The starting design is an 86-residue minibinder that rests its first helix against nucleoside diphosphate kinase, with its second and third helices and nearby loop and strand residues adding support. All the structures and binding outcomes here are computed, and none has been measured.

Target sequence: MILEDSSGQRNTSKAELRSKSKMTEQTLFVVKPDGVQRKIVGEIISRFEKRGFNIVKLKMFTFTRSMAEEFYSAHKSKPFFEELVSFITSGRVVAVVIEGNNAIATTRLMIGSTKSFEAAPGTIRGDFGLGISDNIIHASDSKESFDKEVVVLFK

Starting design: MEIEMNKKELAITVKGEILGLVENGDYSEESVQHVQRILEQLKEGKKEIQFKNVLVKVKKEDYKNVKEVYREAKKVFDEVIEDAAQ

This is the structural model for those sequences.
């Protein structure tokens, strides 16, 4: 028996750590009520699956007011806060957690410019946006945002 | 491209355009003017509303409701613009 032939185990642990780090990048997106109204939920999900992302969580729901207030808490002091809450609670949304390499940055590239008219053809906003500021889909902009948003959306 | 909408669909779509200014942080003259052009068409009670790339046809049963959509949207827009001016 080779007792302290641990070098093999040590090498395996390093590879496992690197593999886990790559495999654990997650992000989320939310198809908002106006996006769901456009009947593009299936198209959006299909694009991410075809790009090679794993779907980790998927649900369709209506925000409660409590959820919406938490989701938009950064805007709590703004005069339009009630309108943001009213908007996101006005219809069903679809929230999706996906996982893959560079998930946060890649998802935002696939969604396209926040200015719909500048979003390239082939992006979600470029293909389906109705106007300049079309707000049919949200995606986490950082790991910090993802960590906060996933708790709100998937409690 | 042309899309038909009832009152509810139109209201959600217009509100989404306005609130997108806030959520995207885009108060450029072009973006604000685009929203203003949508609001003017609603104020006039137009039965077809031109968004940038899409013509929205209002369903016949909701022609009388276009100005109501305007009034609600105008309130939201004014709140957004007043905040941006501070």
């Amino acid at each position: 028996m080779i007792l302290e032939d641990s070098s093999g185990q040590r090498n395996t642990s390093k590879a496992e750590l690197r593999s886990k780090s790559k495999m654990t990048e997650q992000t989320l997106f939310v198809v908002k009520p106006d996006g769901v109204q456009r009947k593009i939920v299936g198209e959006i999900i299909s694009r991410f699956e075809k790009r090679g992302f794993n779907i980790v969580k998927l649900k369709m729901f209506t925000f409660t007011r409590s959820m919406a207030e938490e989701f938009y808490s950064a805007h709590k002091s703004k005069p339009f806060f009630e309108e943001l809450v009213s908007f996101i609670t006005s219809g069903r949304v679809v929230a999706v957690v996906i996982e893959g390499n560079n998930a946060i940055a890649t998802t935002r590239l696939m969604i396209g410019s926040t200015k719909s008219f500048e979003a390239a053809p082939g992006t979600i906003r470029g293909d389906f946006g109705l106007g300049i500021s079309d707000n049919i889909i949200h995606a986490s902009d950082s790991k910090e945002s993802f960590d906060k948003e996933v708790v709100v959306l998937f409690k | 491209m042309e899309i038909e909408m009832n009152k509810k669909e139109l209201a959600i779509t217009v509100k989404g355009e306005i609130l997108g200014l806030v959520e995207n942080g885009d108060y450029s003259e072009e973006s604000v003017q685009h929203v203003q052009r949508i609001l003017e068409q609603l104020k006039e009670g137009k039965k077809e509303i031109q968004f940038k790339n899409v013509l929205v046809k209002v369903k016949k049963e909701d022609y009388k409701n276009v100005k109501e959509v305007y009034r609600e949207a105008k309130k939201v827009f004014d709140e957004v613009i007043e905040d941006a001016a501070q």

On the binder's first helix, L19 lies against the target's E83, L84 and F87, while E23 forms a salt bridge with the target's K32 and hydrogen bonds with its Y72 and N135. The third helix covers the target loop from K78 to F80. Each mutant is built on the best design so far, called the template, and compared with it.

The first swap is E17Q, on the first helix. The binder's E17 touches the target's G131 and hydrogen bonds with S133 and D134, but also brings its negative charge close to that of D134. The swap is predicted to strengthen binding, and the mutant becomes the template. Q17 only grazes the target loop, while the binder's N24 gains a hydrogen bond to the D134 backbone. Relief of charge repulsion probably outweighs the lost contacts.

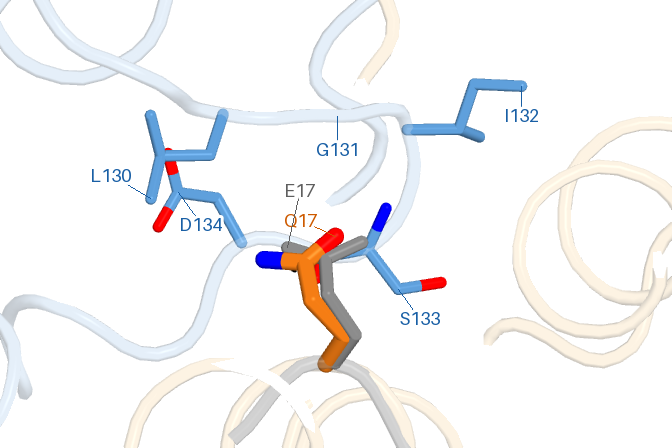
E17Q beside target residues L130 to D134, with the old side chain gray, the new one orange and the target blue. The close-ups each come from a single predicted structure, whose polar contacts are dashed; only those that persist from model to model count as bonds in the text.

K15E reverses the charge of a first-helix lysine that pairs with the target's E83 and leans on its F87. Predicted affinity is about the same, so K15 stays. The glutamate keeps the F87 contact without the salt bridge, suggesting that this ion pair contributes little overall.

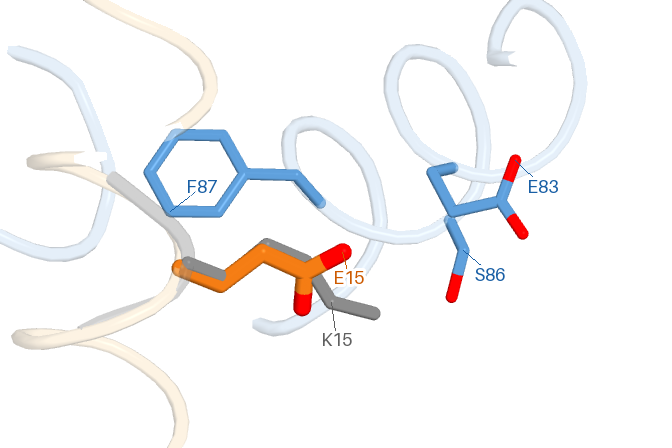
K15E with the target's E83, S86 and F87.

V80W and D83F put aromatic rings on the third helix. The binder's V80 touches the target's F80, and its D83 sits against the target's K78, P79 and F80, forming a salt bridge with the lysine. This mutant is a far poorer predicted binder and is dropped. Both rings reach the target's F80, but the salt bridge disappears, as do hydrogen bonds from the binder's E23 and N24. The added bulk may shift the whole binder, though neither swap is tested alone.

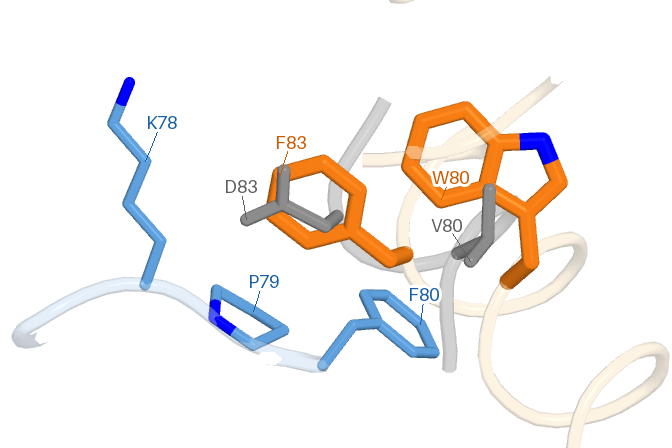
V80W and D83F with the target's K78, P79 and F80.

Next come I3L, on the first strand, and E9D, on the first helix. I3 touches the target's R38, and E9 rests on its Q37 with a backbone hydrogen bond. Predicted binding hardly changes, and the template stands. The hydrogen bond is lost, but both new residues keep their partners, as might be expected of such similar side chains.

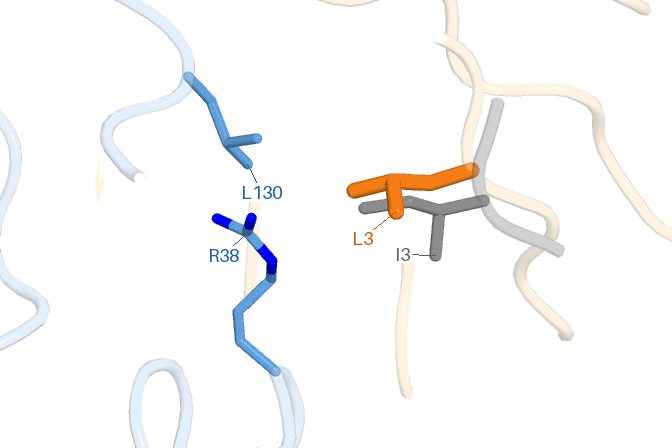
I3L with the target's R38 and L130.

I12Y replaces a first-helix isoleucine nestled against the target's P33, D34 and S90. It is predicted to destabilize the complex severely and is discarded. The tyrosine makes only glancing contact, and the binder's E9 and T13 lose their hydrogen bonds to the target's Q37. The ring is probably too large for this spot.

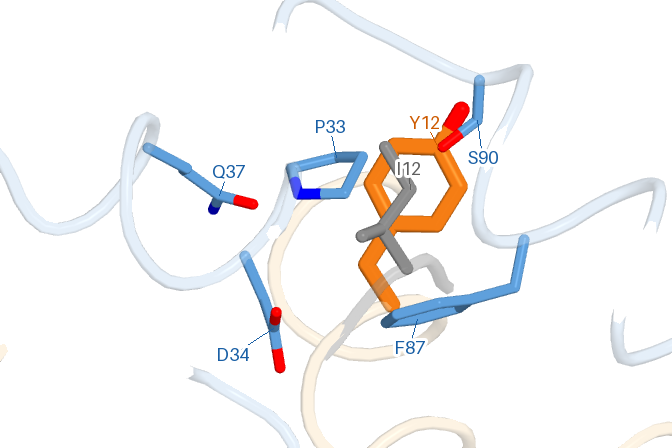
I12Y with the target's P33, D34, Q37, F87 and S90.

N24Q lengthens a first-helix residue that touches the target's T114 and hydrogen bonds to its D134 backbone. With it, E79D shortens a third-helix residue lying on the target's P79, near the like-charged E83. The pair leaves predicted affinity essentially level and is not kept. Q24 preserves the hydrogen bond, presumably because it is still an amide, while D79 only brushes the target.

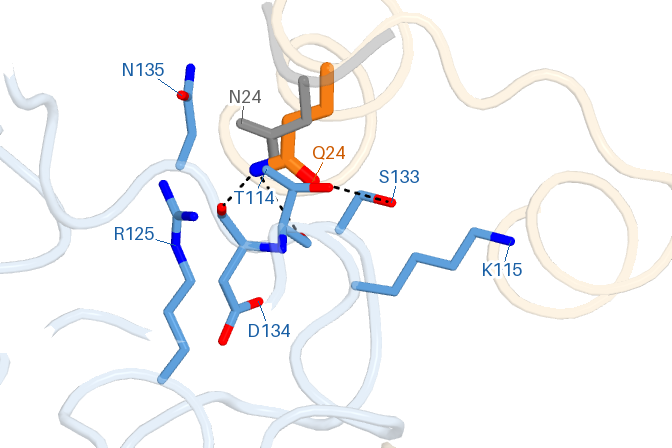
N24Q with the target's T114, K115, R125 and S133 to N135.

L19F changes the binder leucine that lies on the target's E83, L84 and F87. The mutant is a better predicted binder and takes over as the template. F19 keeps those partners and also reaches the target's F80, and the binder's D26 gains a hydrogen bond to the target's S133. The larger ring likely fills this mostly hydrophobic patch more completely.

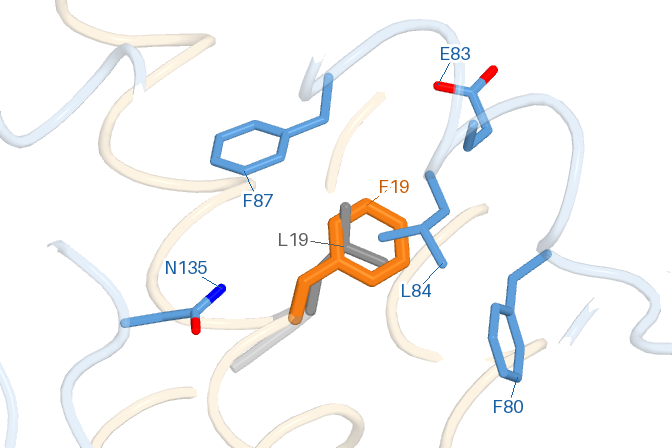
L19F with the target's F80, E83, L84, F87 and N135.

K75R alters a third-helix lysine with no stable target contact. It is predicted to have little effect on binding, so K75 remains. The arginine does form a salt bridge with the target's E83, another hint that pairing with this glutamate is worth little.

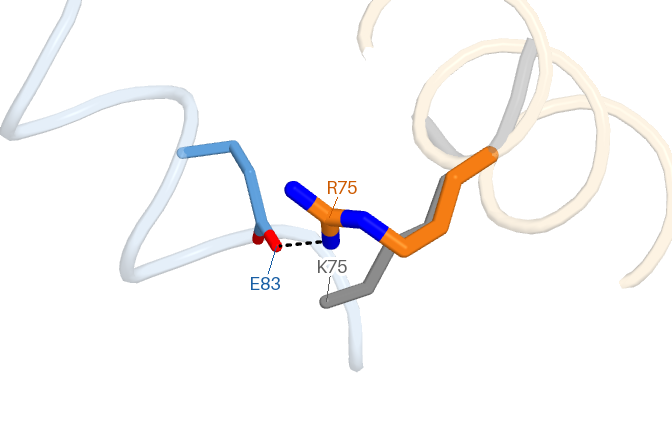
K75R with the target's E83.

E9T and D83S shorten two binder acids, one resting on the target's Q37 and the other paired with its K78. Predicted affinity is much lower, and both are left behind. The mutant has no reliably modelled placement on the target, so its contacts cannot be read and the loss cannot be assigned to either swap.

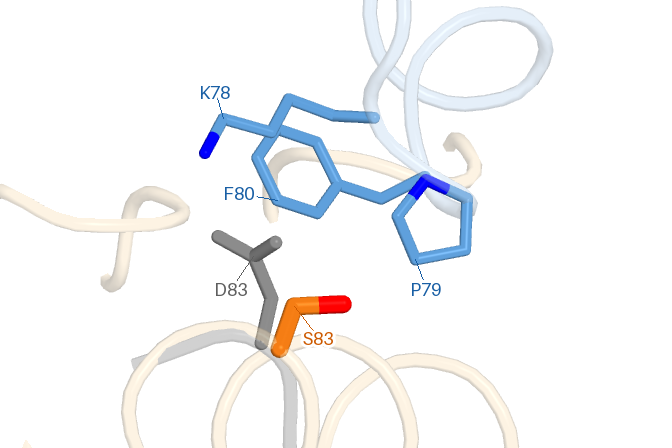
D83S, overlaid on the template's pose, with the target's K78, P79 and F80.

T13W and N24Y enlarge two polar residues on the first helix. T13 hydrogen bonds to the target's Q37, while N24 touches its T114 and now hydrogen bonds to both S133 and D134. Together they are predicted to impair binding greatly, and the template is unchanged. W13 scarcely meets Q37, and Y24 bonds instead to the target's R125 and I137 backbone. The binder's D26 also lets go of S133, so the rings may be disrupting a fit that suits smaller polar groups.

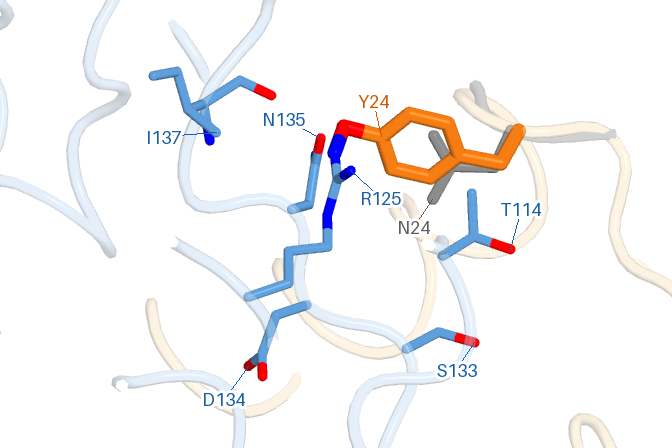
N24Y with the target's T114, R125, S133 to N135 and I137.

E30K reverses a charge on the second helix, where E30 touches the target's F117 and I132. Predicted affinity holds steady, and E30 stays. The lysine keeps only the I132 contact, and the charge here seems to matter little.

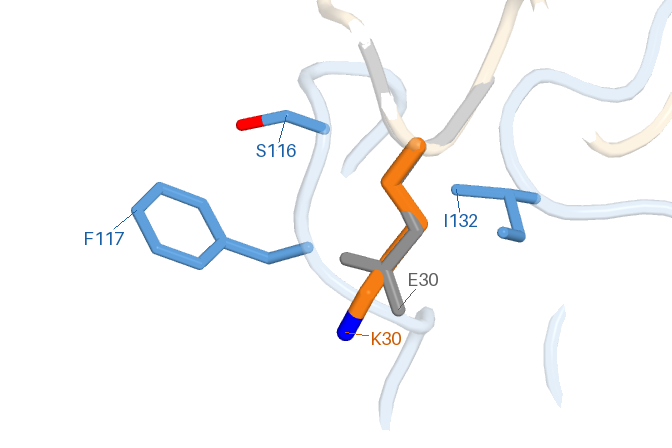
E30K with the target's S116, F117 and I132.

E79R puts a positive charge in place of the binder glutamate lying on the target's P79. The mutant is a comparable predicted binder and is not adopted. R79 forms a salt bridge with the target's E83 while the binder's K15 loses its own, so one ion pair may simply replace another.

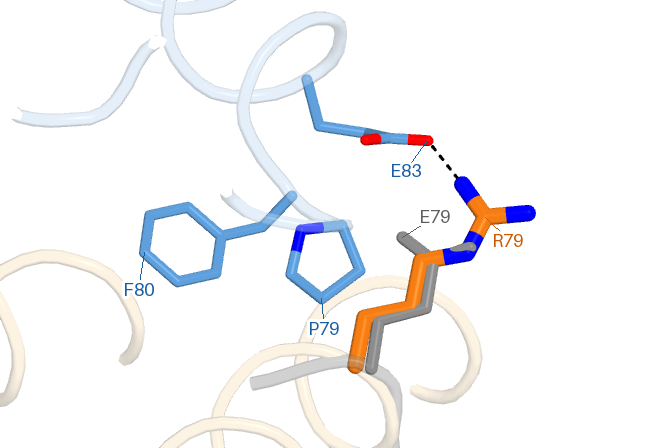
E79R with the target's P79, F80 and E83.

E9A is combined with N24Q, changing the binder's contact with the target's Q37 and its hydrogen bonds to S133 and D134. The combination is predicted to weaken binding sharply and is set aside. No trustworthy bound arrangement emerges. Since N24Q was tolerated in an earlier template, suspicion falls on E9A, without proof.

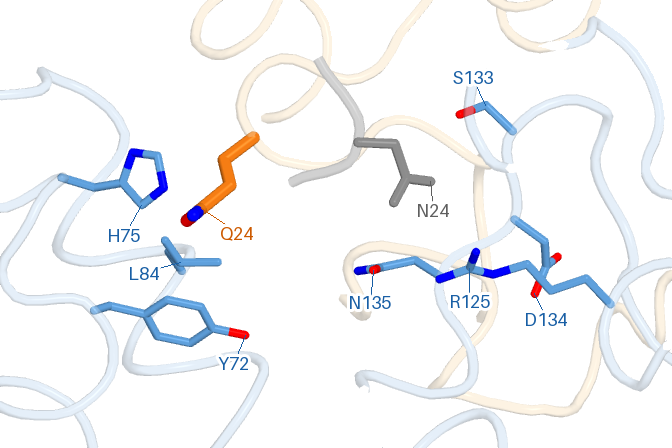
N24Q, overlaid on the template's pose, with target residues including R125, S133, D134 and N135.

E9R and E30Q remove the binder acids that touch the target's Q37 and its F117 and I132, respectively. Predicted affinity is far lower, and neither swap is kept. Again the binder's position is too uncertain to interpret. Position 30 accepted lysine, and position 9 has been tolerated only as glutamate or aspartate, so an acid at 9 may matter, although no mutant isolates it.

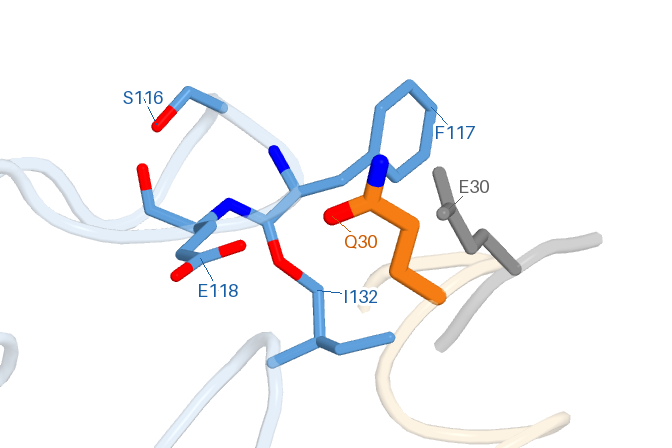
E30Q, overlaid on the template's pose, with the target's S116, F117, E118 and I132.

F19S puts a small polar residue where the binder's ring meets the target's F80, E83, L84 and F87. This is predicted to destabilize the complex markedly, so F19 stays. Of those partners, serine touches only F87, probably leaving the hydrophobic patch underfilled.

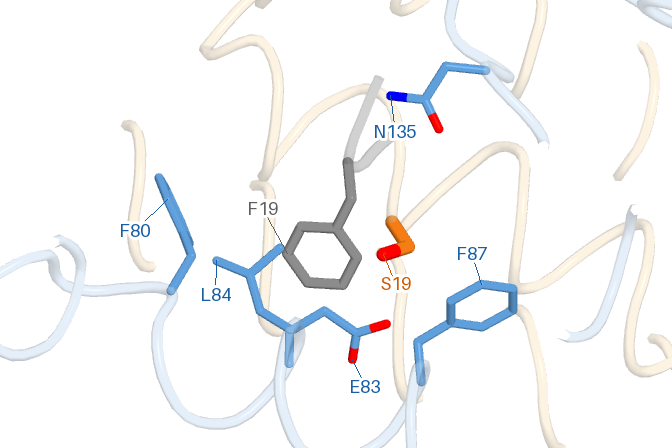
F19S with the target's F80, E83, L84, F87 and N135.

K15M and E79M replace the binder lysine paired with the target's E83 and the binder glutamate on its P79. They are predicted to improve binding, and both enter the template. M15 lies on the target's F87, and M79 spreads across P79, F80 and E83. Flexible nonpolar chains plausibly suit this surface better than the charged residues tried at either position, but the gain belongs to the pair.

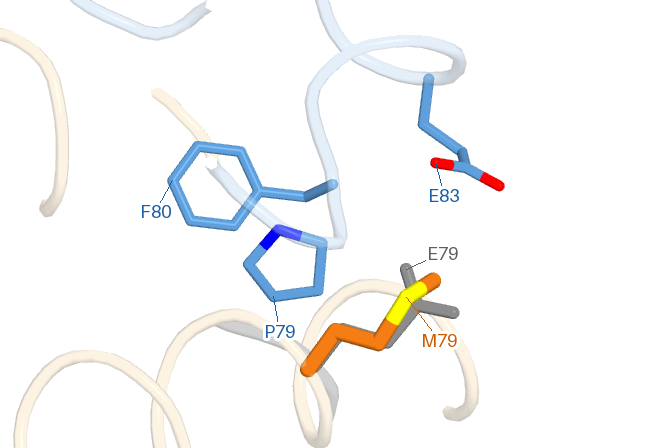
E79M with the target's P79, F80 and E83.

F19Y adds a hydroxyl to the binder ring seated among the target's F80, E83, L84 and F87. The result is a much poorer predicted binder, which is rejected. Y19 hydrogen bonds to the backbone of the target's E83 and L84 but loses F80, and the binder's N24 loses its bonds to the target's S133. Accommodating the hydroxyl probably pulls the ring out of its best position.

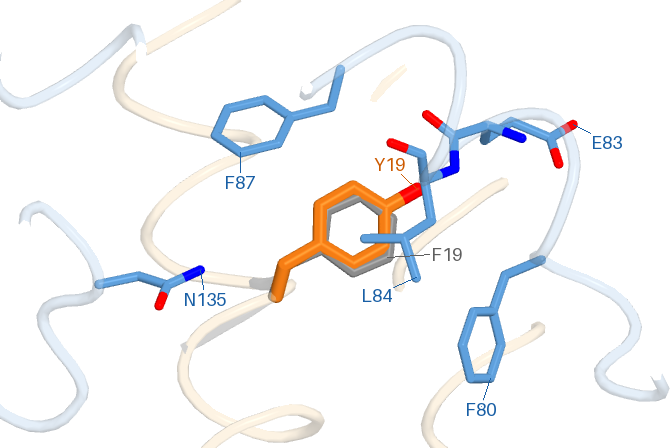
F19Y with the target's F80, E83, L84, F87 and N135.

F19N makes that same binder position polar, while E23M removes the glutamate bonded to the target's K32, Y72 and N135. The mutant is predicted to weaken binding substantially and is not carried forward. N19 hydrogen bonds to K32 and Y72 but retains only F87 from the ring's patch, and M23 merely touches Y72. Each side chain appears mismatched to its surroundings, though their effects cannot be separated.

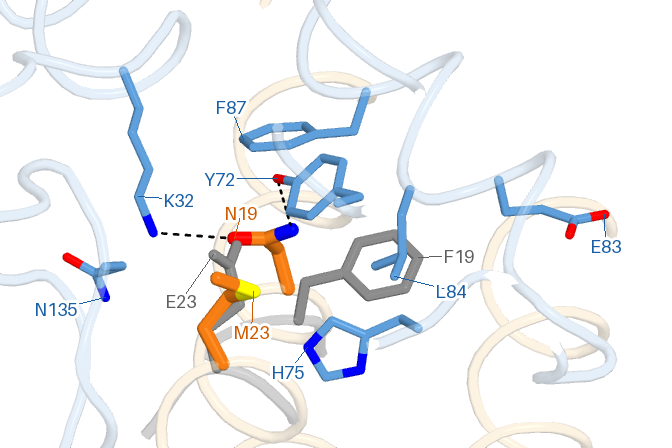
F19N and E23M with the target's K32, Y72, H75, E83, L84, F87 and N135.

The best design overall carries K15M, E17Q, L19F and E79M. Its predicted affinity is much higher than that of the starting design, and its interface is modelled with confidence.

Final design: MEIEMNKKELAITVMGQIFGLVENGDYSEESVQHVQRILEQLKEGKKEIQFKNVLVKVKKEDYKNVKEVYREAKKVFDMVIEDAAQ

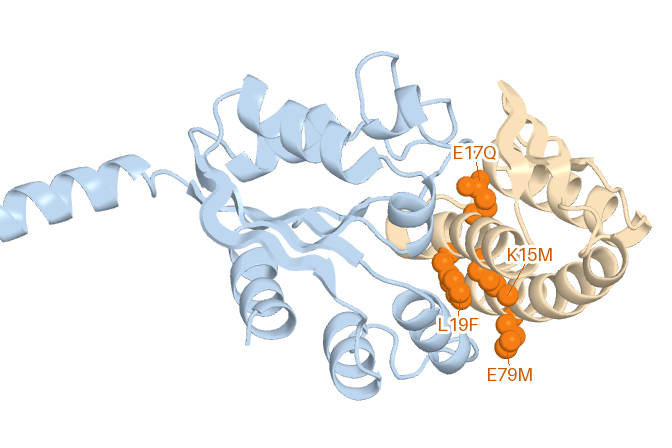
The final complex, with the target pale blue, the binder pale orange and the side chains that differ from the start as orange spheres.

The predictions favor nonpolar coverage of the target's P79, F80, L84 and F87, with phenylalanine at binder position 19 and methionines together at 15 and 79. Small or polar residues at 19 fare poorly, as does tyrosine. Near the target's D134, they favor a neutral amide over an acid at binder position 17, and Q17 hydrogen bonds to D134 in the final model. Position 12 does better with compact isoleucine than with tyrosine.

Less certainly, because the evidence comes from paired swaps, they favor keeping the binder's E23 against the target's K32, Y72 and N135, an amide at 24 by the S133 and D134 loop, an acid at 9 and threonine at 13 beside Q37, and V80 and D83 over the K78 to F80 loop. Bulky aromatic swaps at binder positions 13, 24, 80 and 83 look best avoided, and new salt bridges to the target's E83 bring no predicted gain.